Interviewer: Which surface of the target does this nanobody cover?

Designer: It covers a largely hydrophobic patch on bacterial adenylate kinase, where an early helix and the loop after it lie beside the last helix and the C-terminal tail. All structures and outcomes here are computed predictions, not measurements.

Interviewer: The target sequence is: MTVFVAGVHGVGKTHLCQQYASAFPVLHESASSLIQRERTQTAWSLDKRVVDVNDNQNALFRAVRRIALEGDSLLLDGHFVLISESAEFIKLDVQVFESLGLRGVVLLEASPEVIVSRLEKRDYSKSAVNIEGFIKAERNNAENICGALGLNLEILYEPDFEEFSRAVLSMFNSVNREW

The starting nanobody is: QVQLVESGGGPVEAGGSLRLSCAASGRTSSILGLAWFRQAPGKEREFLSVLYNAYGSPSIADSVKGRFTMSRDPAKITVYLQMNGLKPEDTAVYYCAARTTPNGARYTDPEAYDDWGQGTQVTVSS

Predicted complex (target, then binder):
């Protein structure tokens, strides 16, 4: 079972996911970490100049499928939109998310001021990206993909841990199991 | 509030088996998960197992894995702890606990749980 947690960098996504995985018996992974680990495992036979987006999507699919086959529940954090080297927004395609077998999506949002403050603490001094535009692009692509796939989407604005946890628990229990 | 009542404790010889029951009542719709703990004399409460509605499978502490199993009654709000191969060091008061609020405590910590039963004594003789 996999629940996807989305949001722009600086929204607090990693902290809430780590806190959740400490409190409940689930795995937490970032999509970028899974891709990197999976590609490192197979990079021996490939040219170092691989720029294939399909290769990253295949790596993510393999890693998520392996976790699911082992019977683990996965809280996967990532993005619906990436930023290119030229500061352009790259929308991820619906096929990326369709292959993951998601139970649902929790999208985290925060004010641009909160995001900027958190990025400055992390020394992202050259991150003068259009934060409002990035938030809008992330939300729009999340809504489009979830609509196309029939996935439940819950958007949380600056949630506390209890709010976040209830949303995630609800997504995992999407088959309406009751006591 | 959730009320929890444990039963099935008592004396048992080493190598024997017991099945504990925990019946839940009250605001049972608020239950996120039900857990078993035990407390031996002079020791702190020890996590044994938990079943969350969201995840379907119990998480069992390594110290009792292979000997203890947890299950639920599909018709009642009741969970069981099946204890096999009992040893004198399993002598303790066994508690049922309900998590009704997602707080930041680890699911293995007593602080994660909001409501507790009275406990049932298990005494394993050598």
């Amino acid at each position: 079972m996999t629940v996807f947690v989305a949001g722009v960098h600086g929204v607090g996504k990693t902290h809430l996911c780590q806190q959740y995985a400490s409190a409940f018996p689930v795995l937490h992974e970032s999509a970028s970490s899974l891709i990197q680990r999976e590609r490192t495992q197979t990079a021996w036979s490939l040219d170092k100049r691989v720029v294939d987006v399909n290769d990253n999507q295949n790596a993510l699919f393999r890693a998520v499928r392996r976790i699911a086959l082992e019977g683990d529940s996965l809280l996967l954090d990532g993005h619906f939109v990436l930023i290119s080297e030229s500061a352009e927004f790259i929308k991820l395609d619906v096929q990326v998310f369709e292959s993951l077998g998601l139970r649902g999506v929790v999208l985290l949002e925060a004010s641009p001021e909160v995001i900027v403050s958190r990025l400055e603490k992390r020394d992202y001094s050259k991150s003068a990206v259009n934060i409002e535009g990035f938030i809008k692009a992330e939300r729009n692509n999340a809504e489009n993909i979830c609509g196309a796939l029939g996935l439940n989407l819950e958007i949380l604005y600056e949630p506390d841990f209890e709010e976040f946890s209830r949303a995630v628990l609800s997504m995992f229990n999407s088959v309406n199991r009751e006591w | 509030q959730v009320q929890l009542v444990e039963s099935g404790g008592g004396p048992v010889e080493a190598g024997g088996s017991l099945r504990l029951s925990c019946a839940a009542s009250g605001r049972t719709s608020s239950i996120l998960g039900l857990a078993w703990f035990r407390q031996a004399p002079g020791k702190e409460r020890e996590f044994l197992s938990v079943l969350y509605n969201a995840y379907g499978s119990p998480s069992i502490a390594d110290s009792v894995k292979g000997r203890f199993t947890m299950s639920r009654d599909p018709a009642k709000i009741t969970v069981y702890l099946q204890m096999n191969g009992l040893k004198p060091e399993d002598t303790a008061v066994y508690y049922c606990a309900a998590r009704t609020t997602p707080n930041g405590a680890r699911y293995t910590d007593p602080e994660a749980y909001d409501d507790w039963g009275q406990g049932t004594q298990v005494t394993v003789s050598s």

Numbering is sequential along each chain, with no antibody scheme, and each variant is compared with the template, the best design so far. What does the binder replacement Tyr52Val do?

Designer: It makes a far poorer predicted binder. Tyr52, in CDR2, rests on target Phe24 and Pro25, and with valine the nanobody cannot be placed reliably. A short, branched side chain probably cannot cover those rings.

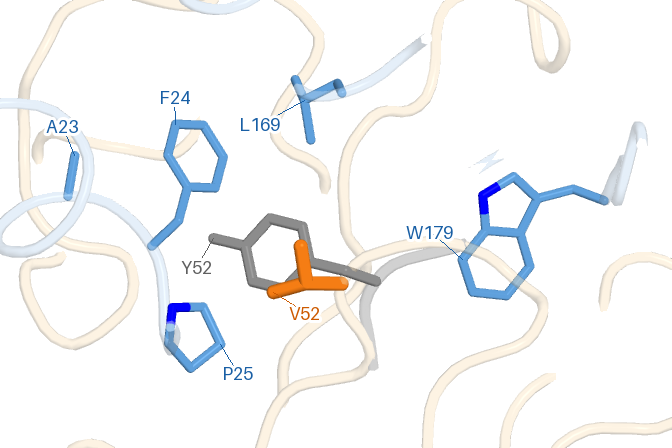
Tyr52Val is laid onto the template's pose near target Phe24 and Pro25, with the old side chain gray, the new one orange and target residues blue. Throughout, dashed lines are the polar contacts of just the one model drawn; the description keeps to bonds found in a majority of the models.

Interviewer: And Pro102Leu, in CDR3?

Designer: It is predicted to strengthen binding, and this variant becomes the template. Leucine keeps proline's contacts with target Phe24, Ser165 and Arg166 but leaves Glu162. Its flexible hydrocarbon may fit better between the helices. Elsewhere, binder Tyr107 gains a backbone hydrogen bond to target Ser22, while binder Leu32 eases off target Leu169 and binder Arg72 loses its bond to target Glu178.

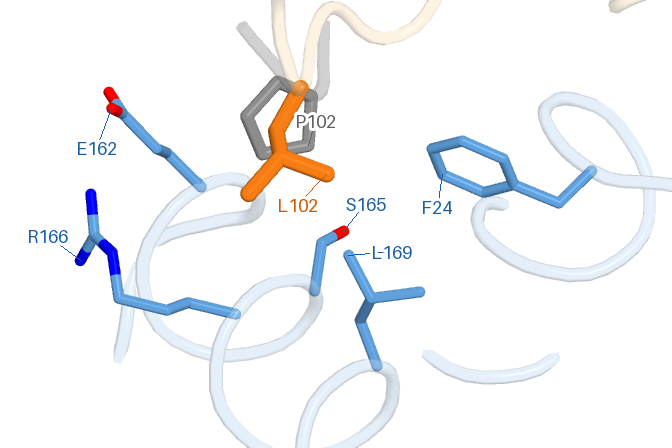
Pro102Leu is shown with target Phe24, Glu162, Ser165 and Arg166.

Interviewer: What about Ile31Val, in CDR1?

Designer: Predicted binding is about the same, so the template stays. Either residue lies against target Trp179 and hydrogen-bonds to it through the backbone, so the extra methyl group seems dispensable.

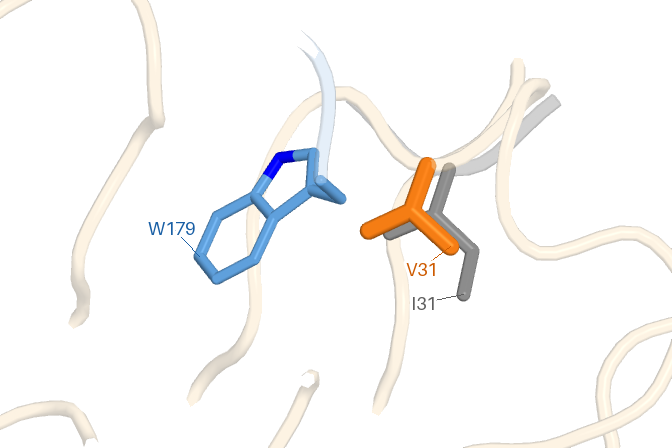
Ile31Val is shown beside target Trp179.

Interviewer: How does Gly33Met/Leu51Ala/Arg99Trp/Asn103Tyr fare?

Designer: It is expected to hurt badly, and no dependable complex emerges. In the template, Leu51 presses on target Trp179, and Arg99 meets target Phe24 and bonds to the Ala23 backbone. Binder Gly33 and Asn103 only graze the surface. Lost contacts or added bulk could be responsible.

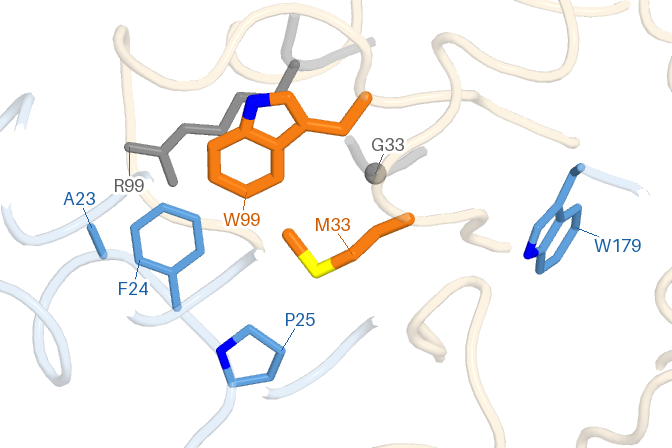
Arg99Trp and Gly33Met appear with target Ala23, Phe24 and Trp179.

Interviewer: And Tyr52Phe/Ala54Pro/Tyr55Phe/Leu102Pro?

Designer: That is a poorer predicted binder. Binder residue 55 leaves its hydrophobic site and its hydrogen bond with target Tyr20, settling on Asn176. Residue 54 moves from target Asn173 to Trp179, and binder Asn53 loses its bond to target Arg177 and its contact with Trp179. Phe52 keeps tyrosine's contacts, and Pro102 resumes its original ones. CDR2 appears to rearrange, though no single replacement can be blamed.

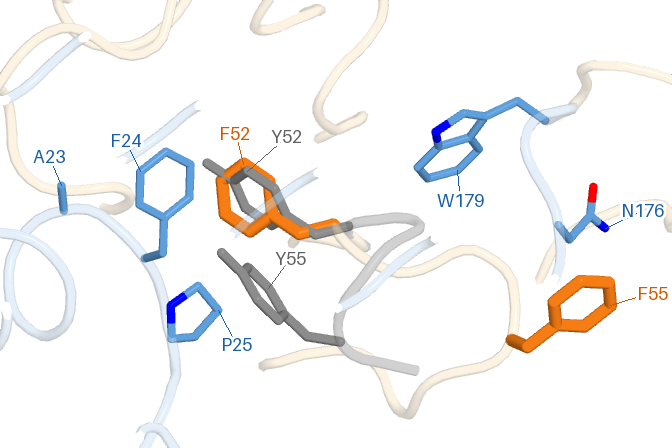
Tyr55Phe and Tyr52Phe appear with target Phe24, Pro25 and Asn176, with the old binder laid onto the new pose.

Interviewer: What does Ser29Lys do?

Designer: It leaves predicted binding essentially unchanged. This CDR1 serine only brushes target Glu178, and lysine finds no lasting partner despite its opposite charge.

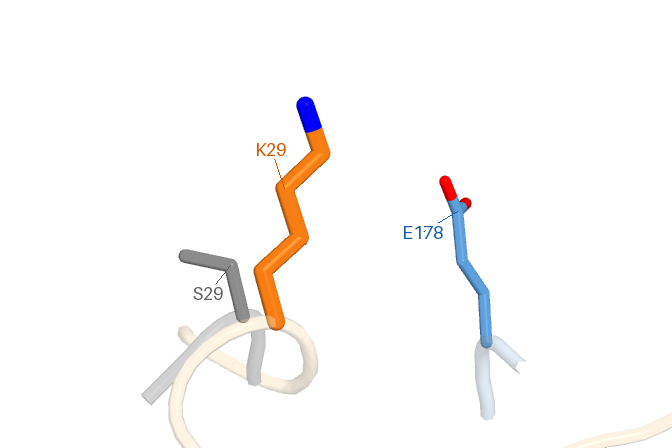
Ser29Lys is shown near target Glu178.

Interviewer: And Tyr107Asp?

Designer: It is predicted to weaken binding. This CDR3 tyrosine covers target Ala23, Phe24 and Pro25, and its backbone bonds to those of Ser22 and Ala23. Aspartate hardly reaches them, suggesting that the ring also holds the backbone in place.

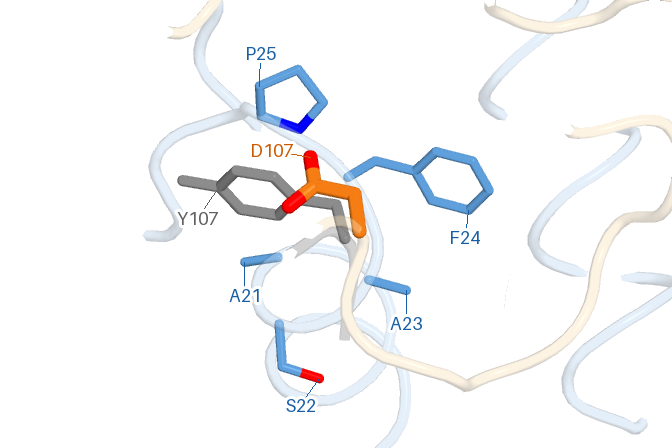
Tyr107Asp is shown along target Ala21 through Pro25.

Interviewer: What about Ala54Leu, in CDR2?

Designer: It is expected to hurt. Leucine keeps alanine's contact with target Asn173 and adds Leu169, so the contacts do not explain the loss.

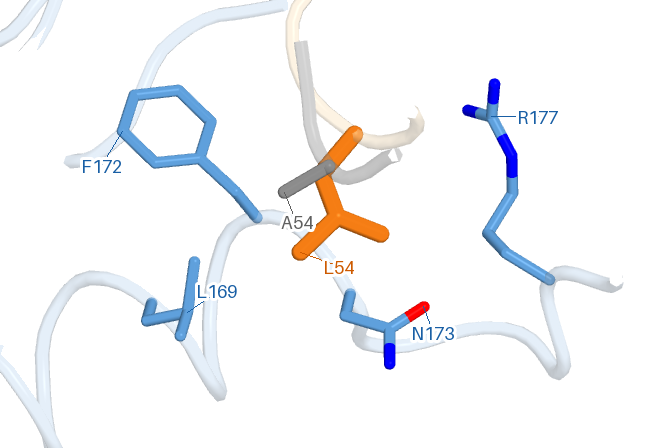
Ala54Leu appears with target Leu169, Phe172 and Asn173.

Interviewer: How about Ile31Asp/Arg99Phe/Ala105Asp/Tyr107Ile?

Designer: This is a much poorer predicted binder, with no trustworthy placement. It puts a charge where Ile31 meets target Trp179, and another at Ala105, which skims target Ala23. It also replaces Arg99 and Tyr107, which hold the target's Phe24 region. Any of these could contribute.

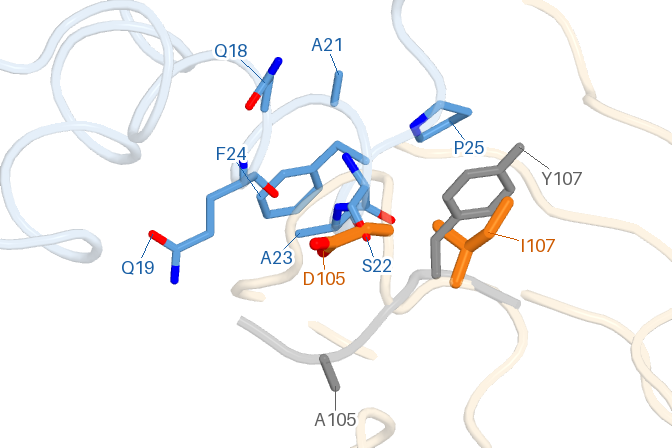
Tyr107Ile and Ala105Asp are laid onto the template's pose near target Ser22 through Pro25.

Interviewer: And Gly104His, in CDR3?

Designer: It is expected to make little difference, so glycine stays. Histidine settles against target Phe161, and binder Ala54 reaches target Leu169, but these added contacts bring no evident benefit.

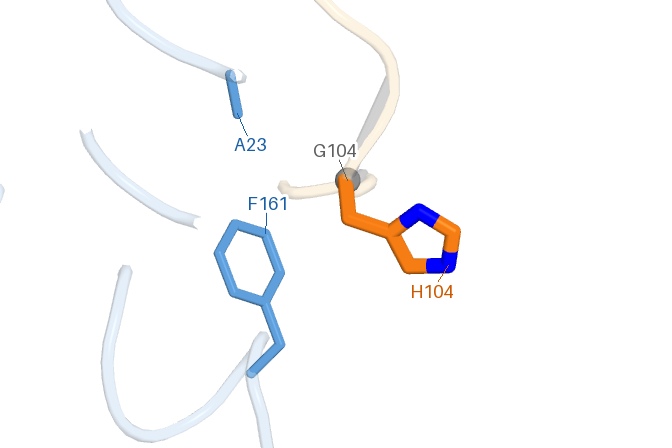
Gly104His is shown with target Ala23 and Phe161.

Interviewer: What comes of Leu102Pro/Gly104Pro/Ala105Gly/Arg106Glu?

Designer: The set is predicted to weaken binding. Binder residue 102 loses target Phe24, though it touches Glu162 and Arg166 and bonds to Ser165 through its backbone. Pro104 meets target Phe161, while binder residues 105 and 106 stay peripheral. Giving up Leu102 plausibly contributes, since leucine alone does better than proline.

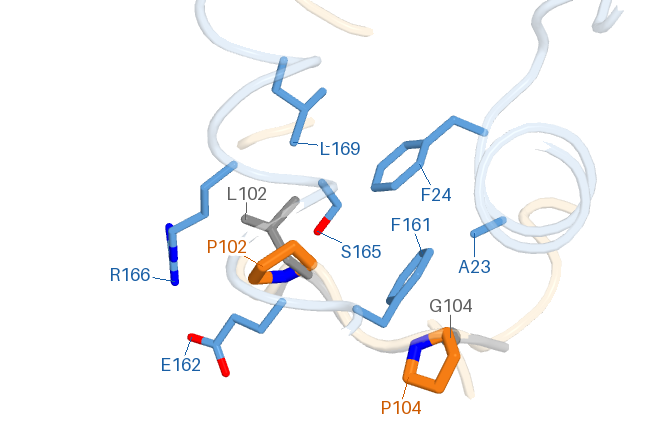
Leu102Pro and Gly104Pro appear with target Phe24, Phe161 and Ser165.

Interviewer: And Ile31Met/Leu32Thr/Leu51Ser/Tyr107Lys?

Designer: It is expected to hurt greatly, and the binding geometry becomes uncertain. Binder residues 31, 32 and 51 lie on or near target Trp179, so its surroundings would turn more polar, while the Tyr107 ring over target Phe24 disappears. Both patches may suffer.

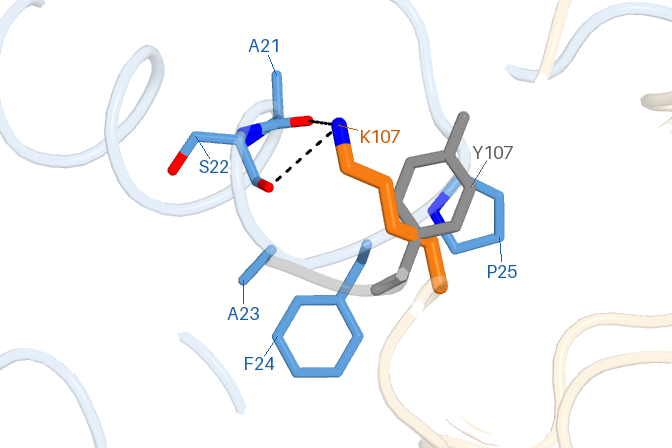
Tyr107Lys is shown along target Ala21 through Pro25.

Interviewer: What about Leu32Phe, in CDR1?

Designer: It gives a poorer predicted binder. Leucine only skims target Leu169 and Trp179, whereas phenylalanine rests against Leu169. That fuller contact leaves the decline unexplained.

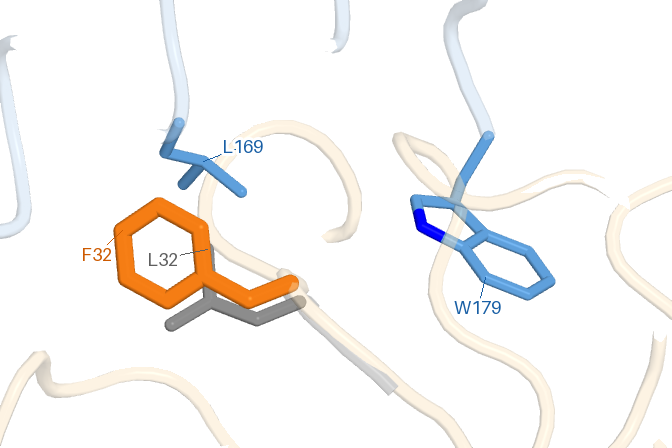
Leu32Phe appears with target Leu169 and Trp179.

Interviewer: How does Ile31Tyr/Gly33Val/Val50Trp/Arg106Leu do?

Designer: It is predicted to weaken binding sharply, leaving no reliable arrangement. Binder residues 31 and 33 grow beside target Trp179, and residue 50 grows beside target Pro25, while Arg106 has only glancing contacts to lose. Crowding is a possible cause.

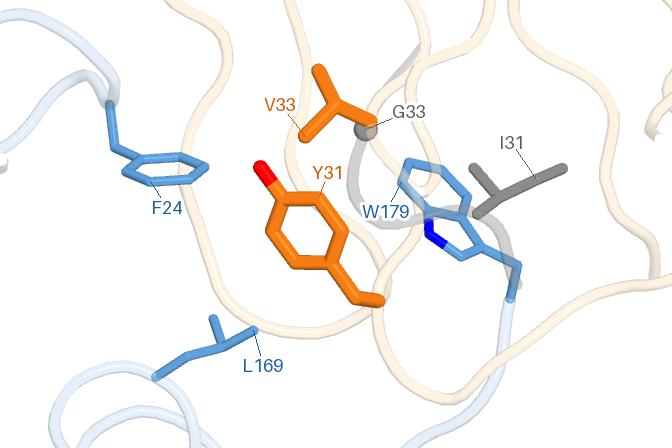
Ile31Tyr and Gly33Val are laid onto the template's pose near target Phe24, Leu169 and Trp179.

Interviewer: And Asn53Pro/Tyr55Phe/Gly56Asp/Ser57Lys?

Designer: This is a better predicted binder and becomes the template. In CDR2, Gly56 and Ser57 have no stable partners beforehand. Asp56 now forms a salt bridge with target Arg177 and hydrogen bonds with Met1 and Ser73. Lys57 pairs with target Asp72 and bonds to the Glu70 backbone. Phe55 loses the hydrogen bond to target Tyr20 but stays in its hydrophobic site, and Pro53 keeps target Trp179 while releasing Arg177. Binder Arg72 regains its bond to target Glu178. The complementary charges may drive the gain, but no variant isolates them.

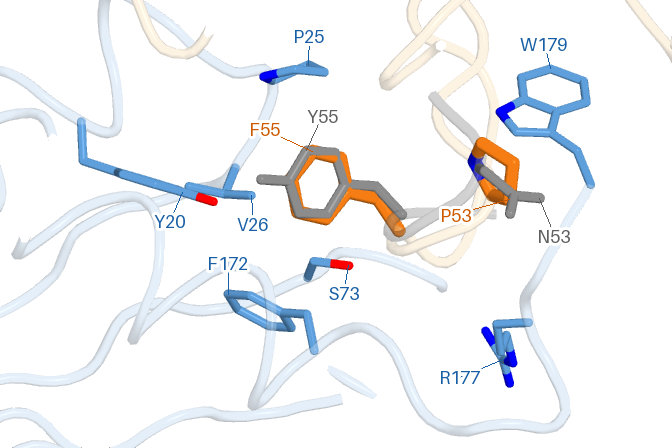
Tyr55Phe and Asn53Pro appear with target Tyr20, Phe172, Arg177 and Trp179.

Interviewer: What about Leu32Phe/Ala54Val/Asp56Glu/Ser59Ile?

Designer: It is expected to hurt. Glu56 keeps the salt bridge to target Arg177 but loses Met1, Gly71 and Ser73, and binder Lys57 loses its bond to target Glu70. Phe32 and Val54 add contact around target Leu169, and Ile59 touches target Pro25 as serine does. Glutamate may be too long, although Leu32Phe is also unfavorable alone.

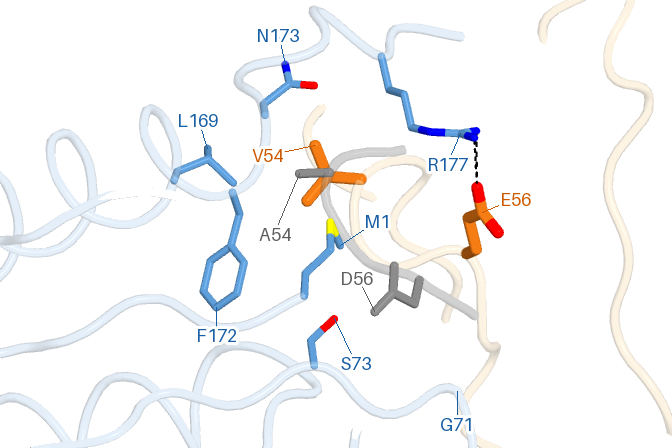
Ala54Val and Asp56Glu appear with target Met1, Ser73, Asn173 and Arg177.

Interviewer: Where does that leave the design?

Designer: The best design carries Asn53Pro/Tyr55Phe/Gly56Asp/Ser57Lys/Pro102Leu. It is a far better predicted binder than the start, with a confidently modelled interface. Its sequence is: QVQLVESGGGPVEAGGSLRLSCAASGRTSSILGLAWFRQAPGKEREFLSVLYPAFDKPSIADSVKGRFTMSRDPAKITVYLQMNGLKPEDTAVYYCAARTTLNGARYTDPEAYDDWGQGTQVTVSS

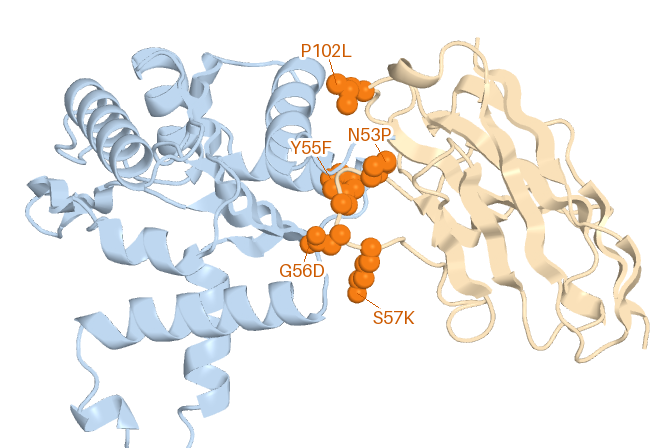
The final complex shows the target in pale blue and the binder in pale orange, with side chains that differ from the start as orange spheres.

Interviewer: So what does this target want from a binder?

Designer: The predictions favor a nonpolar cradle for target Trp179, built from binder Ile31 (valine also serves), Leu34, Leu51, Pro53, Ile77 and Val79, with framework Arg72 alongside. Around target Phe24 and Pro25, they favor aromatic rings at binder positions 52, 55 and 107, leucine at 102, and Arg99 bonding to the nearby target backbone. At the polar edge, they favor binder Asp56 and Lys57, as part of the four CDR2 replacements, facing target Arg177 and Asp72.

They argue against trading the rings at binder 52 or 107 for small side chains, restoring proline at 102, or enlarging 32 or 54. Combinations that bring polar or bulky groups around target Trp179 are also best avoided, though each of those variants alters other positions too.